The binder covers a largely helical, hydrophobic surface of a squalene/phytoene synthase from Bacteroidales, where aliphatic and aromatic side chains run up to a cluster of charged residues. It is a 63-residue minibinder that meets this surface with two helices.

The target sequence is: MPNSTDKYQLYRSYCLKASRDITKKYSTSFYSATNLFPSHIRQAIHSVYGFVRIADEIVDSFHRYDQEKLLNVFVQDYYAAYESGISINPIIHSFLLTVKQYAIPDEYISWIFSFQITDRFFELPL

The starting binder sequence is: LSAFASSGFWGRMRIILEKILKQYKGSNSPAVKRLLNALDELIAEAALDDDDDDDEDLEKKKN

The two are predicted to dock like this:
């Protein structure tokens, strides 16, 4: 089914662009530094930035909303997507691509989330 | 949720980016140094602000 592969590539390209756009919009100086890199490294950097930026906005900016629930949903969507191979959240999908391409250990990612999800703060090593 | 949590995200981002950049040739390159410096500025600004204070400043106003 060649058309389904083409549609996935369109979605994948959209996800990578979404992470780039968030990086550019939220931090011009950091975005400018990413332009010094080859595209595959630059795209990975944008994907990580977008993921972290949204998590940070949930905690630090969305005070009128149920921030704990929003963060829990964001985290659950990531782990579901890790298992299934795809997220319909473009920022999560872009990050997933980088996690799998660079074999980012889950403890680096679960460390982020275990600190935030439970209010049971764990002291995590660097 | 707290400002400590917010600044922690950016520090954890640095660890992930270092993993990615070790696979990039020239990890001590000027480009890598510039990127990490820009990230360190973000981390420092987040730690300095402890930022939820502005939402509580109905009393304090923006003097």
């Amino acid at each position: 089914m060649p058309n389904s592969t083409d549609k996935y590539q369109l979605y994948r390209s959209y996800c990578l662009k979404a992470s780039r756009d968030i990086t550019k919009k939220y931090s011009t100086s950091f975005y400018s530094a990413t332009n010094l890199f080859p595209s595959h490294i630059r795209q990975a950097i944008h994907s990580v930035y977008g993921f972290v930026r949204i998590a940070d906005e949930i905690v630090d900016s969305f005070h009128r909303y149920d921030q704990e629930k929003l963060l829990n949903v964001f985290v659950q969507d990531y782990y579901a997507a890790y298992e299934s191979g795809i997220s319909i959240n473009p920022i999560i999908h872009s990050f997933l691509l980088t996690v799998k391409q660079y074999a980012i250990p889950d403890e680096y990612i679960s460390w982020i989330f275990s600190f935030q999800i439970t209010d049971r703060f764990f002291e995590l090593p660097l | 949720l707290s400002a400590f949590a917010s600044s922690g995200f950016w520090g954890r981002m640095r660890i992930i980016l270092e993993k990615i950049l070790k696979q990039y040739k020239g990890s001590n390159s000027p480009a890598v140094k510039r990127l990490l410096n820009a990230l360190d500025e973000l981390i420092a600004e987040a730690a300095l602000d402890d930022d939820d204070d502005d939402d509580e400043d109905l009393e304090k106003k923006k003097n």

All structures and effects described here are computational predictions, assessed at the interface rather than measured. Each candidate is compared with the parent sequence, the best design up to that point, and its mutations are discarded unless it becomes the new parent.

When S6R and F9I are put into the binder, predicted affinity holds about level. Ser6 hydrogen-bonds to the target's Asp56 and Asp60, whereas arginine finds no stable partner despite its complementary charge. Ile9 keeps the target's Ile112 and Gln116 and trades Ala55, Asp56 and Val59 for Val52, suggesting that this site accepts a smaller hydrophobic group.

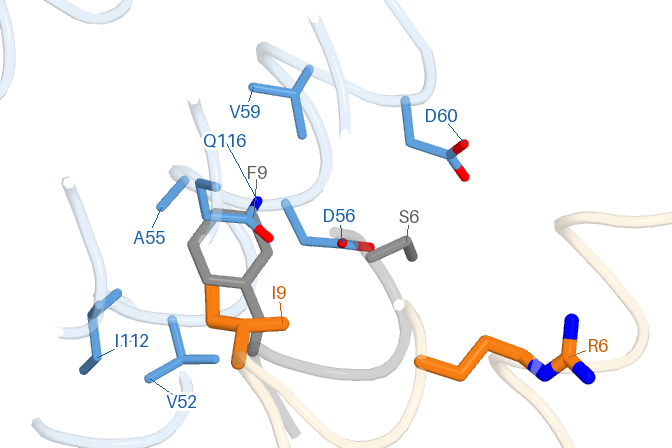
F9I and S6R beside the target's Val52, Asp56, Asp60 and Ile112, with old side chains gray, new ones orange and target residues blue. Throughout, dashed lines are the polar contacts of just the one model drawn; the text counts only contacts that most of the models share.

Versus the parent sequence, F9L with I20R is predicted to bind far worse. No reliable pose emerges, so the new contacts are unknown. Ile20 normally rests against the target's Ala44, Thr98 and Tyr102, plausibly a poor setting for a charge, though Leu9 may also contribute.

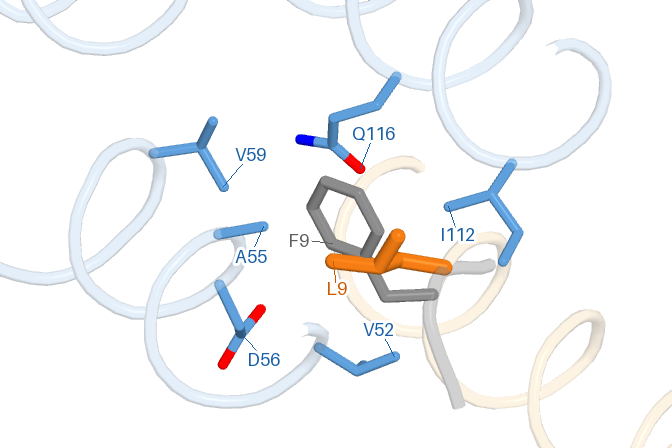
F9L with the target's Ala55, Asp56, Val59 and Ile112.

When R12H, I20T and R34F are applied, binding is expected to weaken greatly. His12 and Phe34 keep their predecessors' partners and add the target's Phe115 and Ala33, respectively. Thr20, however, retains only Tyr102, so the smaller, more polar side chain may leave its site underfilled.

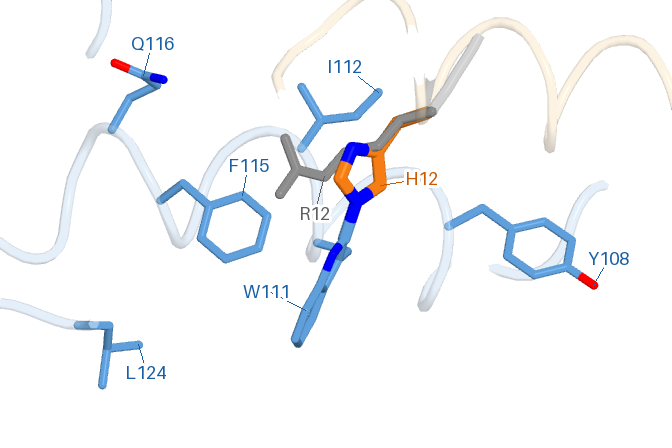
R12H with the target's Trp111, Ile112 and Phe115.

Against the parent sequence, K19D, A31Q and R34P are predicted to make a poorer binder. The pose shifts, Asp19 exchanges the target's Ile104 and Pro105 for Tyr108, and positions 31 and 34 both lose the target's Leu36. Aspartate lacks lysine's long nonpolar stem, and proline may distort the second helix.

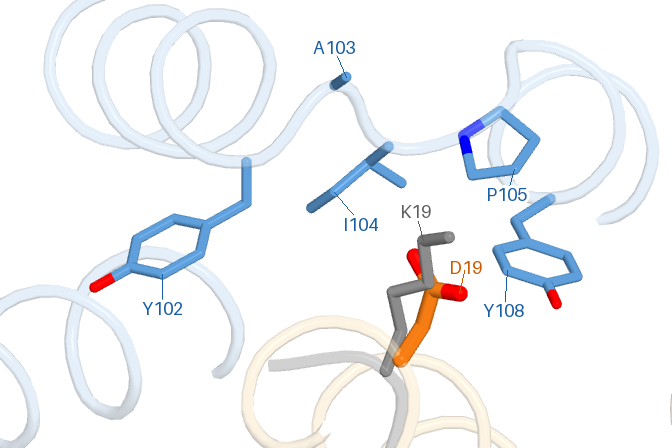
K19D with the target's Ile104, Pro105 and Tyr108.

With L1N and G8Q in the binder, predicted affinity rises. Asn1 gives up leucine's contact with the target's Val59, Gln8 grazes Trp111, and the binder's Ala5 reaches Gln116. These small changes hardly explain the gain, although replacing glycine may steady the first helix. This candidate becomes the parent sequence.

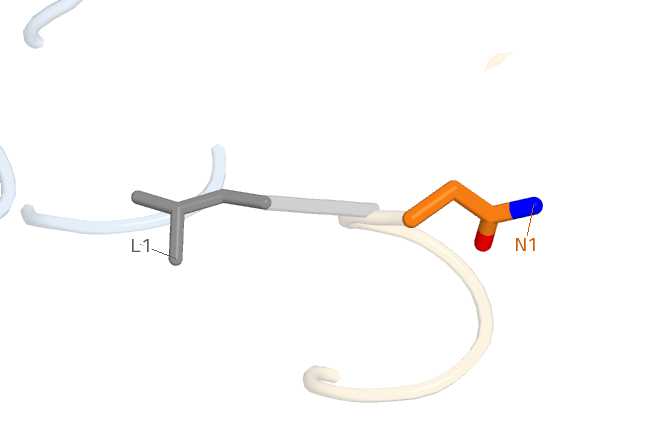
L1N, with the old binder laid onto the new pose and no target residue near enough to be drawn.

Relative to the new parent, S2H, L17F and A38H bind far worse in the prediction. His2 replaces a hydrogen bond to the target's Asp60 with one to the Val59 backbone, and His38 moves from Phe30 to Ser29. Phe17 adds the target's Phe30 and Tyr49 to Ile45 and Val48, but its extra bulk may crowd the interface.

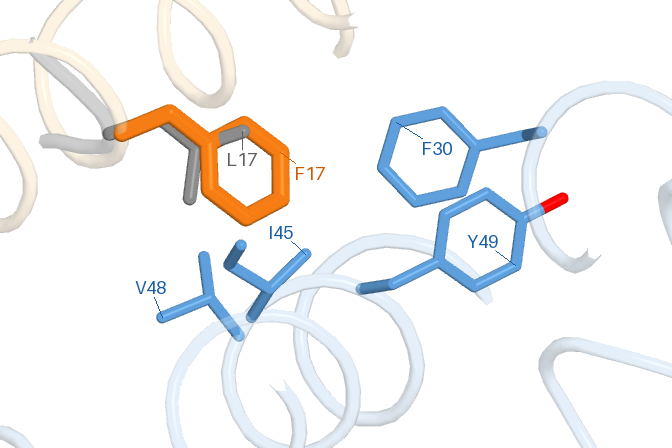
L17F with the target's Phe30, Ile45, Val48 and Tyr49.

Once K19M, I20L and L21P are applied, binding is expected to weaken sharply. The complex cannot be modelled with confidence. The original residues cover the target's Ile104, Tyr102 and Phe37, and a proline that breaks helical hydrogen bonding could disturb that whole stretch.

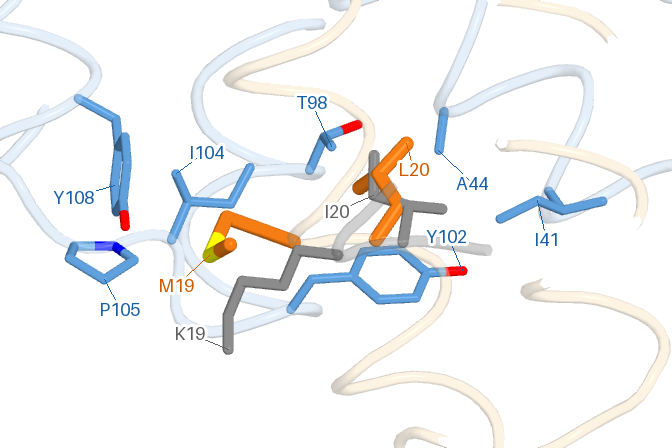
I20L and K19M with the target's Ala44, Tyr102, Ile104 and Pro105.

Against the parent sequence, S2F and L42E leave predicted binding essentially unchanged. Phe2 swaps the hydrogen bond to the target's Asp60 for packing against Val59 and Gln67. Glu42 loses the target's Phe30 but hydrogen-bonds to Ser27 and Tyr49 and forms a salt bridge with Arg53, partners that may offset the cost of desolvating its charge.

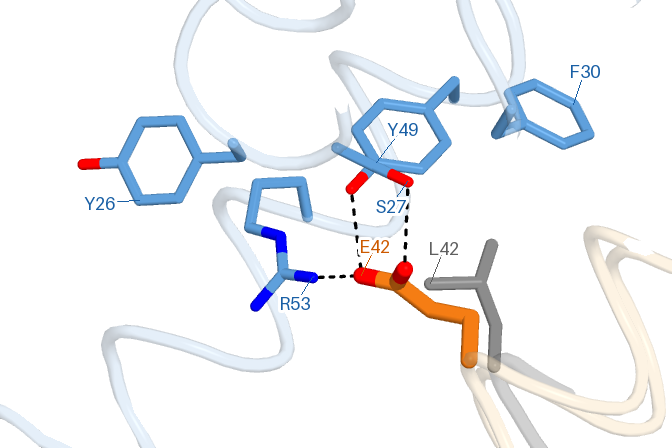
L42E with the target's Ser27, Phe30, Tyr49 and Arg53.

When F9V, K19Y and E41D are introduced, predicted affinity stays about the same. Val9 keeps only the target's Ile112 and Gln116, while Tyr19 adds Tyr108 and a hydrogen bond to the Ala103 backbone, so loss and gain may cancel. Binder position 41 has no lasting contact in either form.

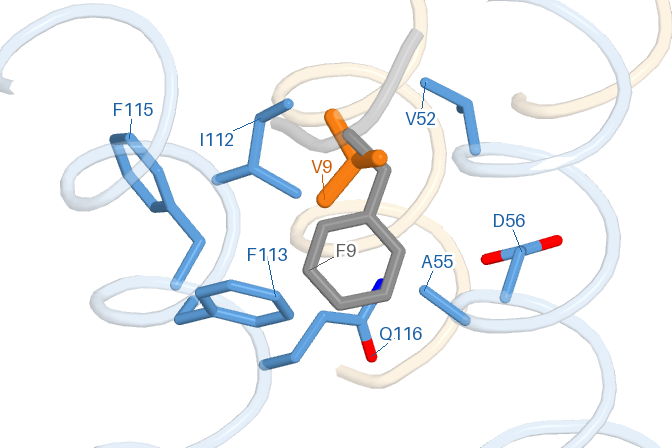
F9V with the target's Ala55, Asp56, Ile112 and Gln116.

Versus the parent sequence, R12T, I15L and K25Y are predicted to bind better. Thr12 keeps the target's Ile112 and exchanges Trp111 for Tyr108, which Leu15 now only brushes. Where Lys25 has no stable partner, Tyr25 lies against the target's Phe37 and Ile41. Covering this hydrophobic patch is a plausible benefit, although no mutation is tested alone. All three join the parent sequence.

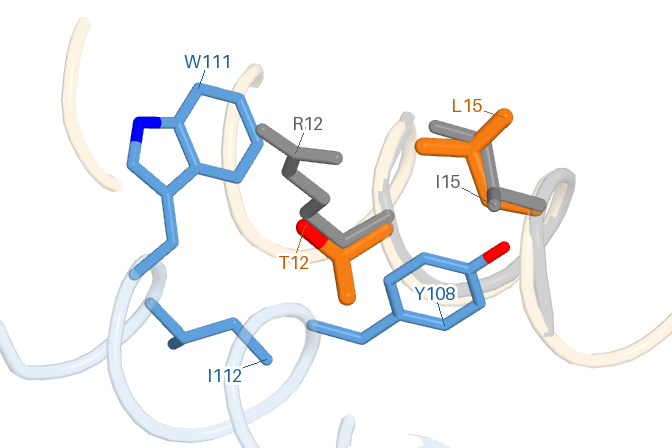
R12T and I15L with the target's Tyr108, Trp111 and Ile112.

When I16L, L17Q and A38D are applied, binding is expected to weaken markedly. Leu16 loses the target's Phe95 and Ile104, Gln17 loses Val48, Asp38 leaves Phe30, and the pose shifts. Polar groups probably suit this nonpolar surface badly, and even leucine does not reproduce isoleucine's contacts here.

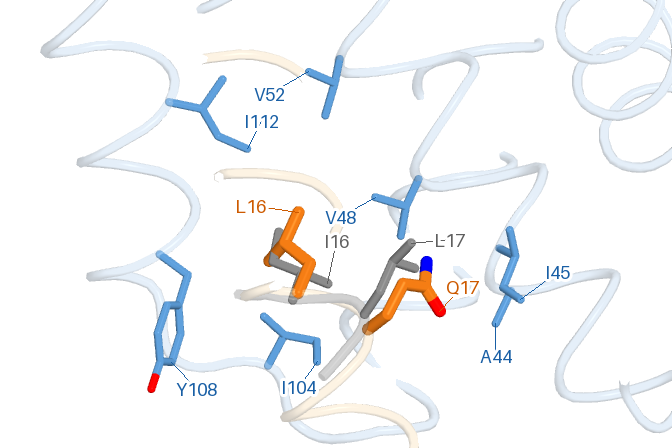
I16L and L17Q with the target's Ile45, Val48, Ile104 and Tyr108.

Against the parent sequence, F9L, W10Q and V32A are predicted to make a much poorer binder. Trp10 spans the target's Tyr49, Val52, Arg53 and Asp56, none of which glutamine holds. Leu9 loses the target's Val59 and Phe113, and Ala32 scarcely reaches Phe37. Removing so much packing surface together is the likely cause.

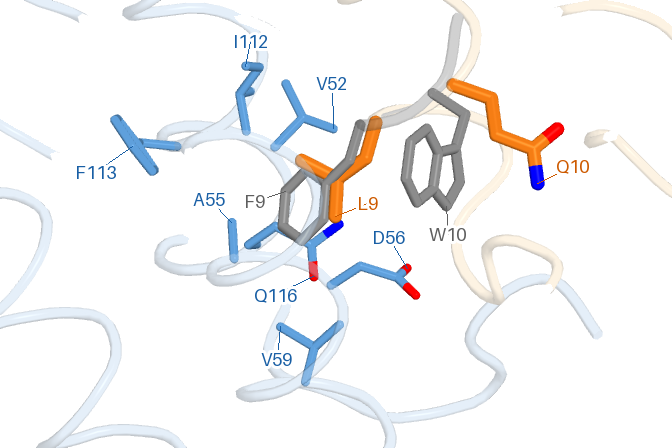
F9L and W10Q with the target's Val52, Asp56, Val59 and Ile112.

When K19Y and I20Y are put into the binder, predicted affinity falls. Both positions lose the target's Ile104, with Tyr20 reaching Ile41 and Ala44 instead, and the binder's Ile16 leaves Phe95. Since K19Y appears in an earlier neutral candidate, the ring at position 20 is the likelier misfit.

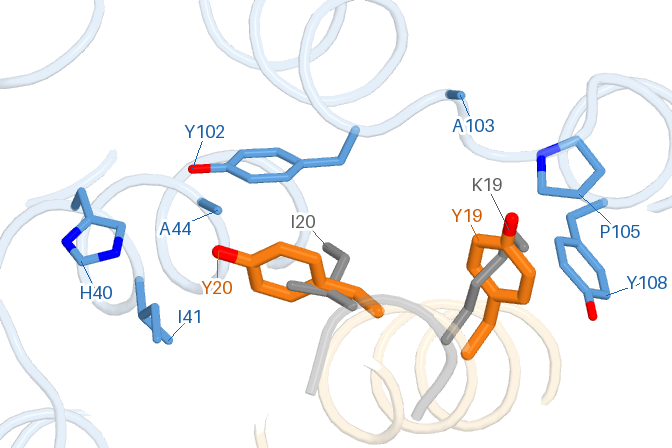
K19Y and I20Y with the target's Ile41, Ala44, Tyr102 and Tyr108.

Compared with the parent sequence, S6H with Y24E is modelled to bind worse. His6 loses serine's hydrogen bond to the target's Asp56. Glu24 retains the target's Ile41 and Tyr102 and even hydrogen-bonds to the latter, but a carboxylate probably covers these side chains less favorably than a ring.

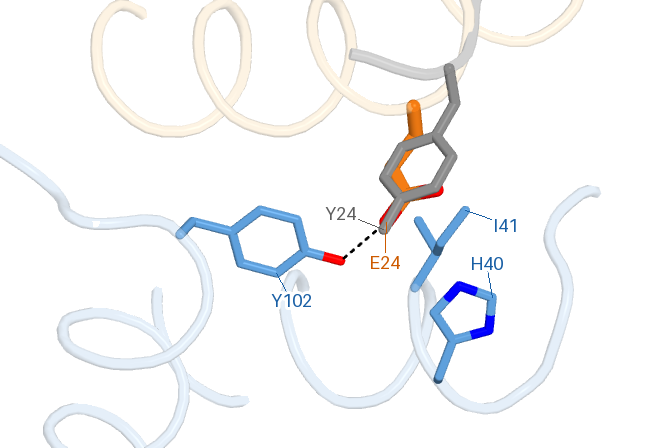
Y24E with the target's His40, Ile41 and Tyr102.

With S2Y, I20Y and A31W applied, binding is expected to weaken greatly. Tyr2 loses the hydrogen bond to the target's Asp60, while Tyr20 and Trp31 keep the existing partners. The binder's Ile16 and Leu17 both leave the target's Val48, suggesting that the larger rings prop the helix away from the surface.

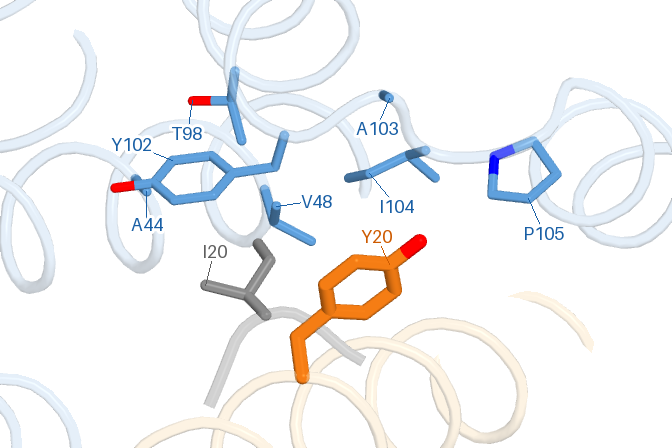
I20Y with the target's Ala44, Val48, Tyr102 and Ile104.

Against the parent sequence, M13F, L17M and L35Q are predicted to give a poorer binder. The pose is different, with Phe13 keeping only the target's Val48 and Met17 only Ile45. Leu35 normally nestles among the target's Phe30, Ala33, Thr34, Phe37 and Ile45, but glutamine retains just Phe37, consistent with a site that prefers a nonpolar occupant.

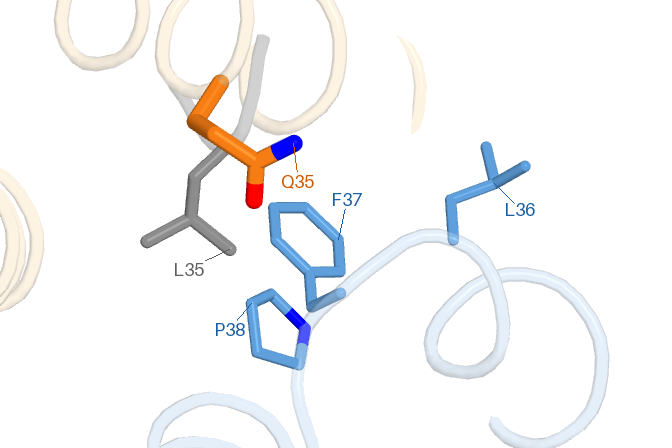
L35Q near the target's Leu36, Phe37 and Pro38, with the old binder laid onto the new pose.

When W10Y and L42E are introduced, predicted affinity roughly holds. Tyr10 only skims the target's Arg53 and Asp56, while Glu42 again engages Ser27, Tyr49 and Arg53. This polar network may compensate for the smaller ring.

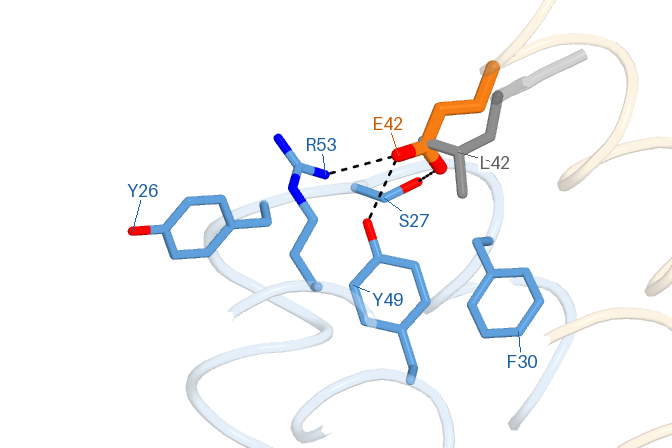
L42E with the target's Ser27, Tyr49 and Arg53.

Versus the parent sequence, L17F with L35Y is predicted to bind far worse. Phe17 adds the target's Phe30, but Tyr35 leaves the leucine's site and touches only Phe37 and Pro38. The pose shifts, and the binder's Ser2 and Ser6 lose their hydrogen bonds, as might happen if the rings are too large to fit.

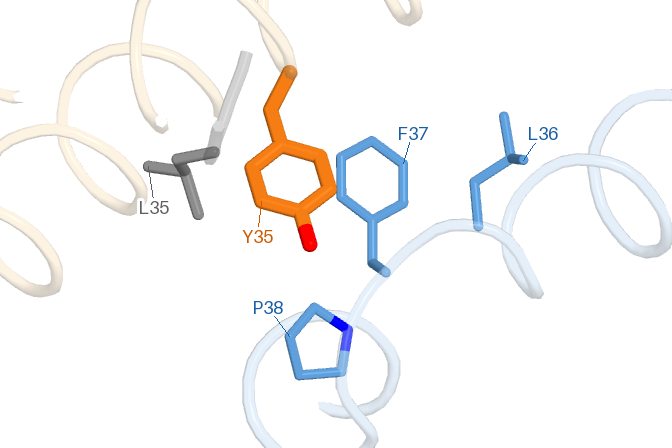
L35Y near the target's Leu36, Phe37 and Pro38, with the old binder laid onto the new pose.

The best design overall carries L1N, G8Q, R12T, I15L and K25Y. It is predicted to bind far better than the starting sequence, with a confidently modelled interface.

Its sequence is: NSAFASSQFWGTMRLILEKILKQYYGSNSPAVKRLLNALDELIAEAALDDDDDDDEDLEKKKN

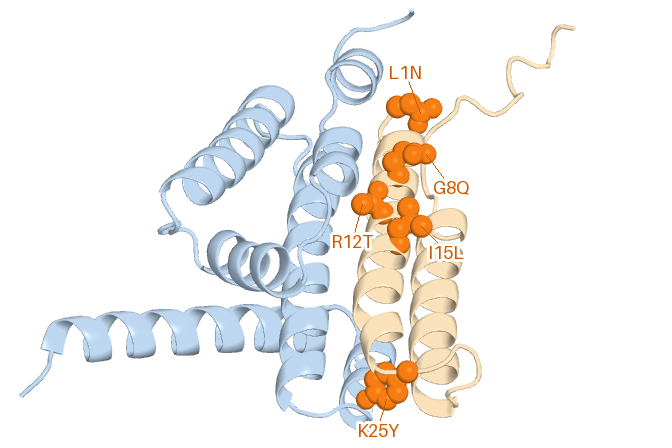
The whole final complex, with the target pale blue, the binder pale orange and side chains that differ from the start as orange spheres.

The predictions favor a closely fitted hydrophobic core, although the grouped mutations make each preference an inference. The binder's Met13, Ile16, Leu17 and Leu35 cover the target surface around Phe30, Ile45 and Val48, and Ile20 lies against Tyr102 and Ile104. Every candidate that alters one of these binder residues fares worse, so medium-sized nonpolar side chains are preferred over rings or polar groups. Small Ala31 and Ala38 appear to suit the second helix, and proline is best avoided in either helix.

Aromatic residues are favored around this core: Trp10 against the target's Tyr49 and Arg53, and Tyr24 and Tyr25 over its Phe37, Ile41 and Tyr102. Binder position 9 appears to accept phenylalanine, isoleucine or valine, though both leucine candidates fare badly. Polar side chains fit where the target offers partners, as with Ser2 and Ser6 at its Asp60 and Asp56, or glutamate at binder position 42 beside Arg53, which is tolerated without a clear predicted gain.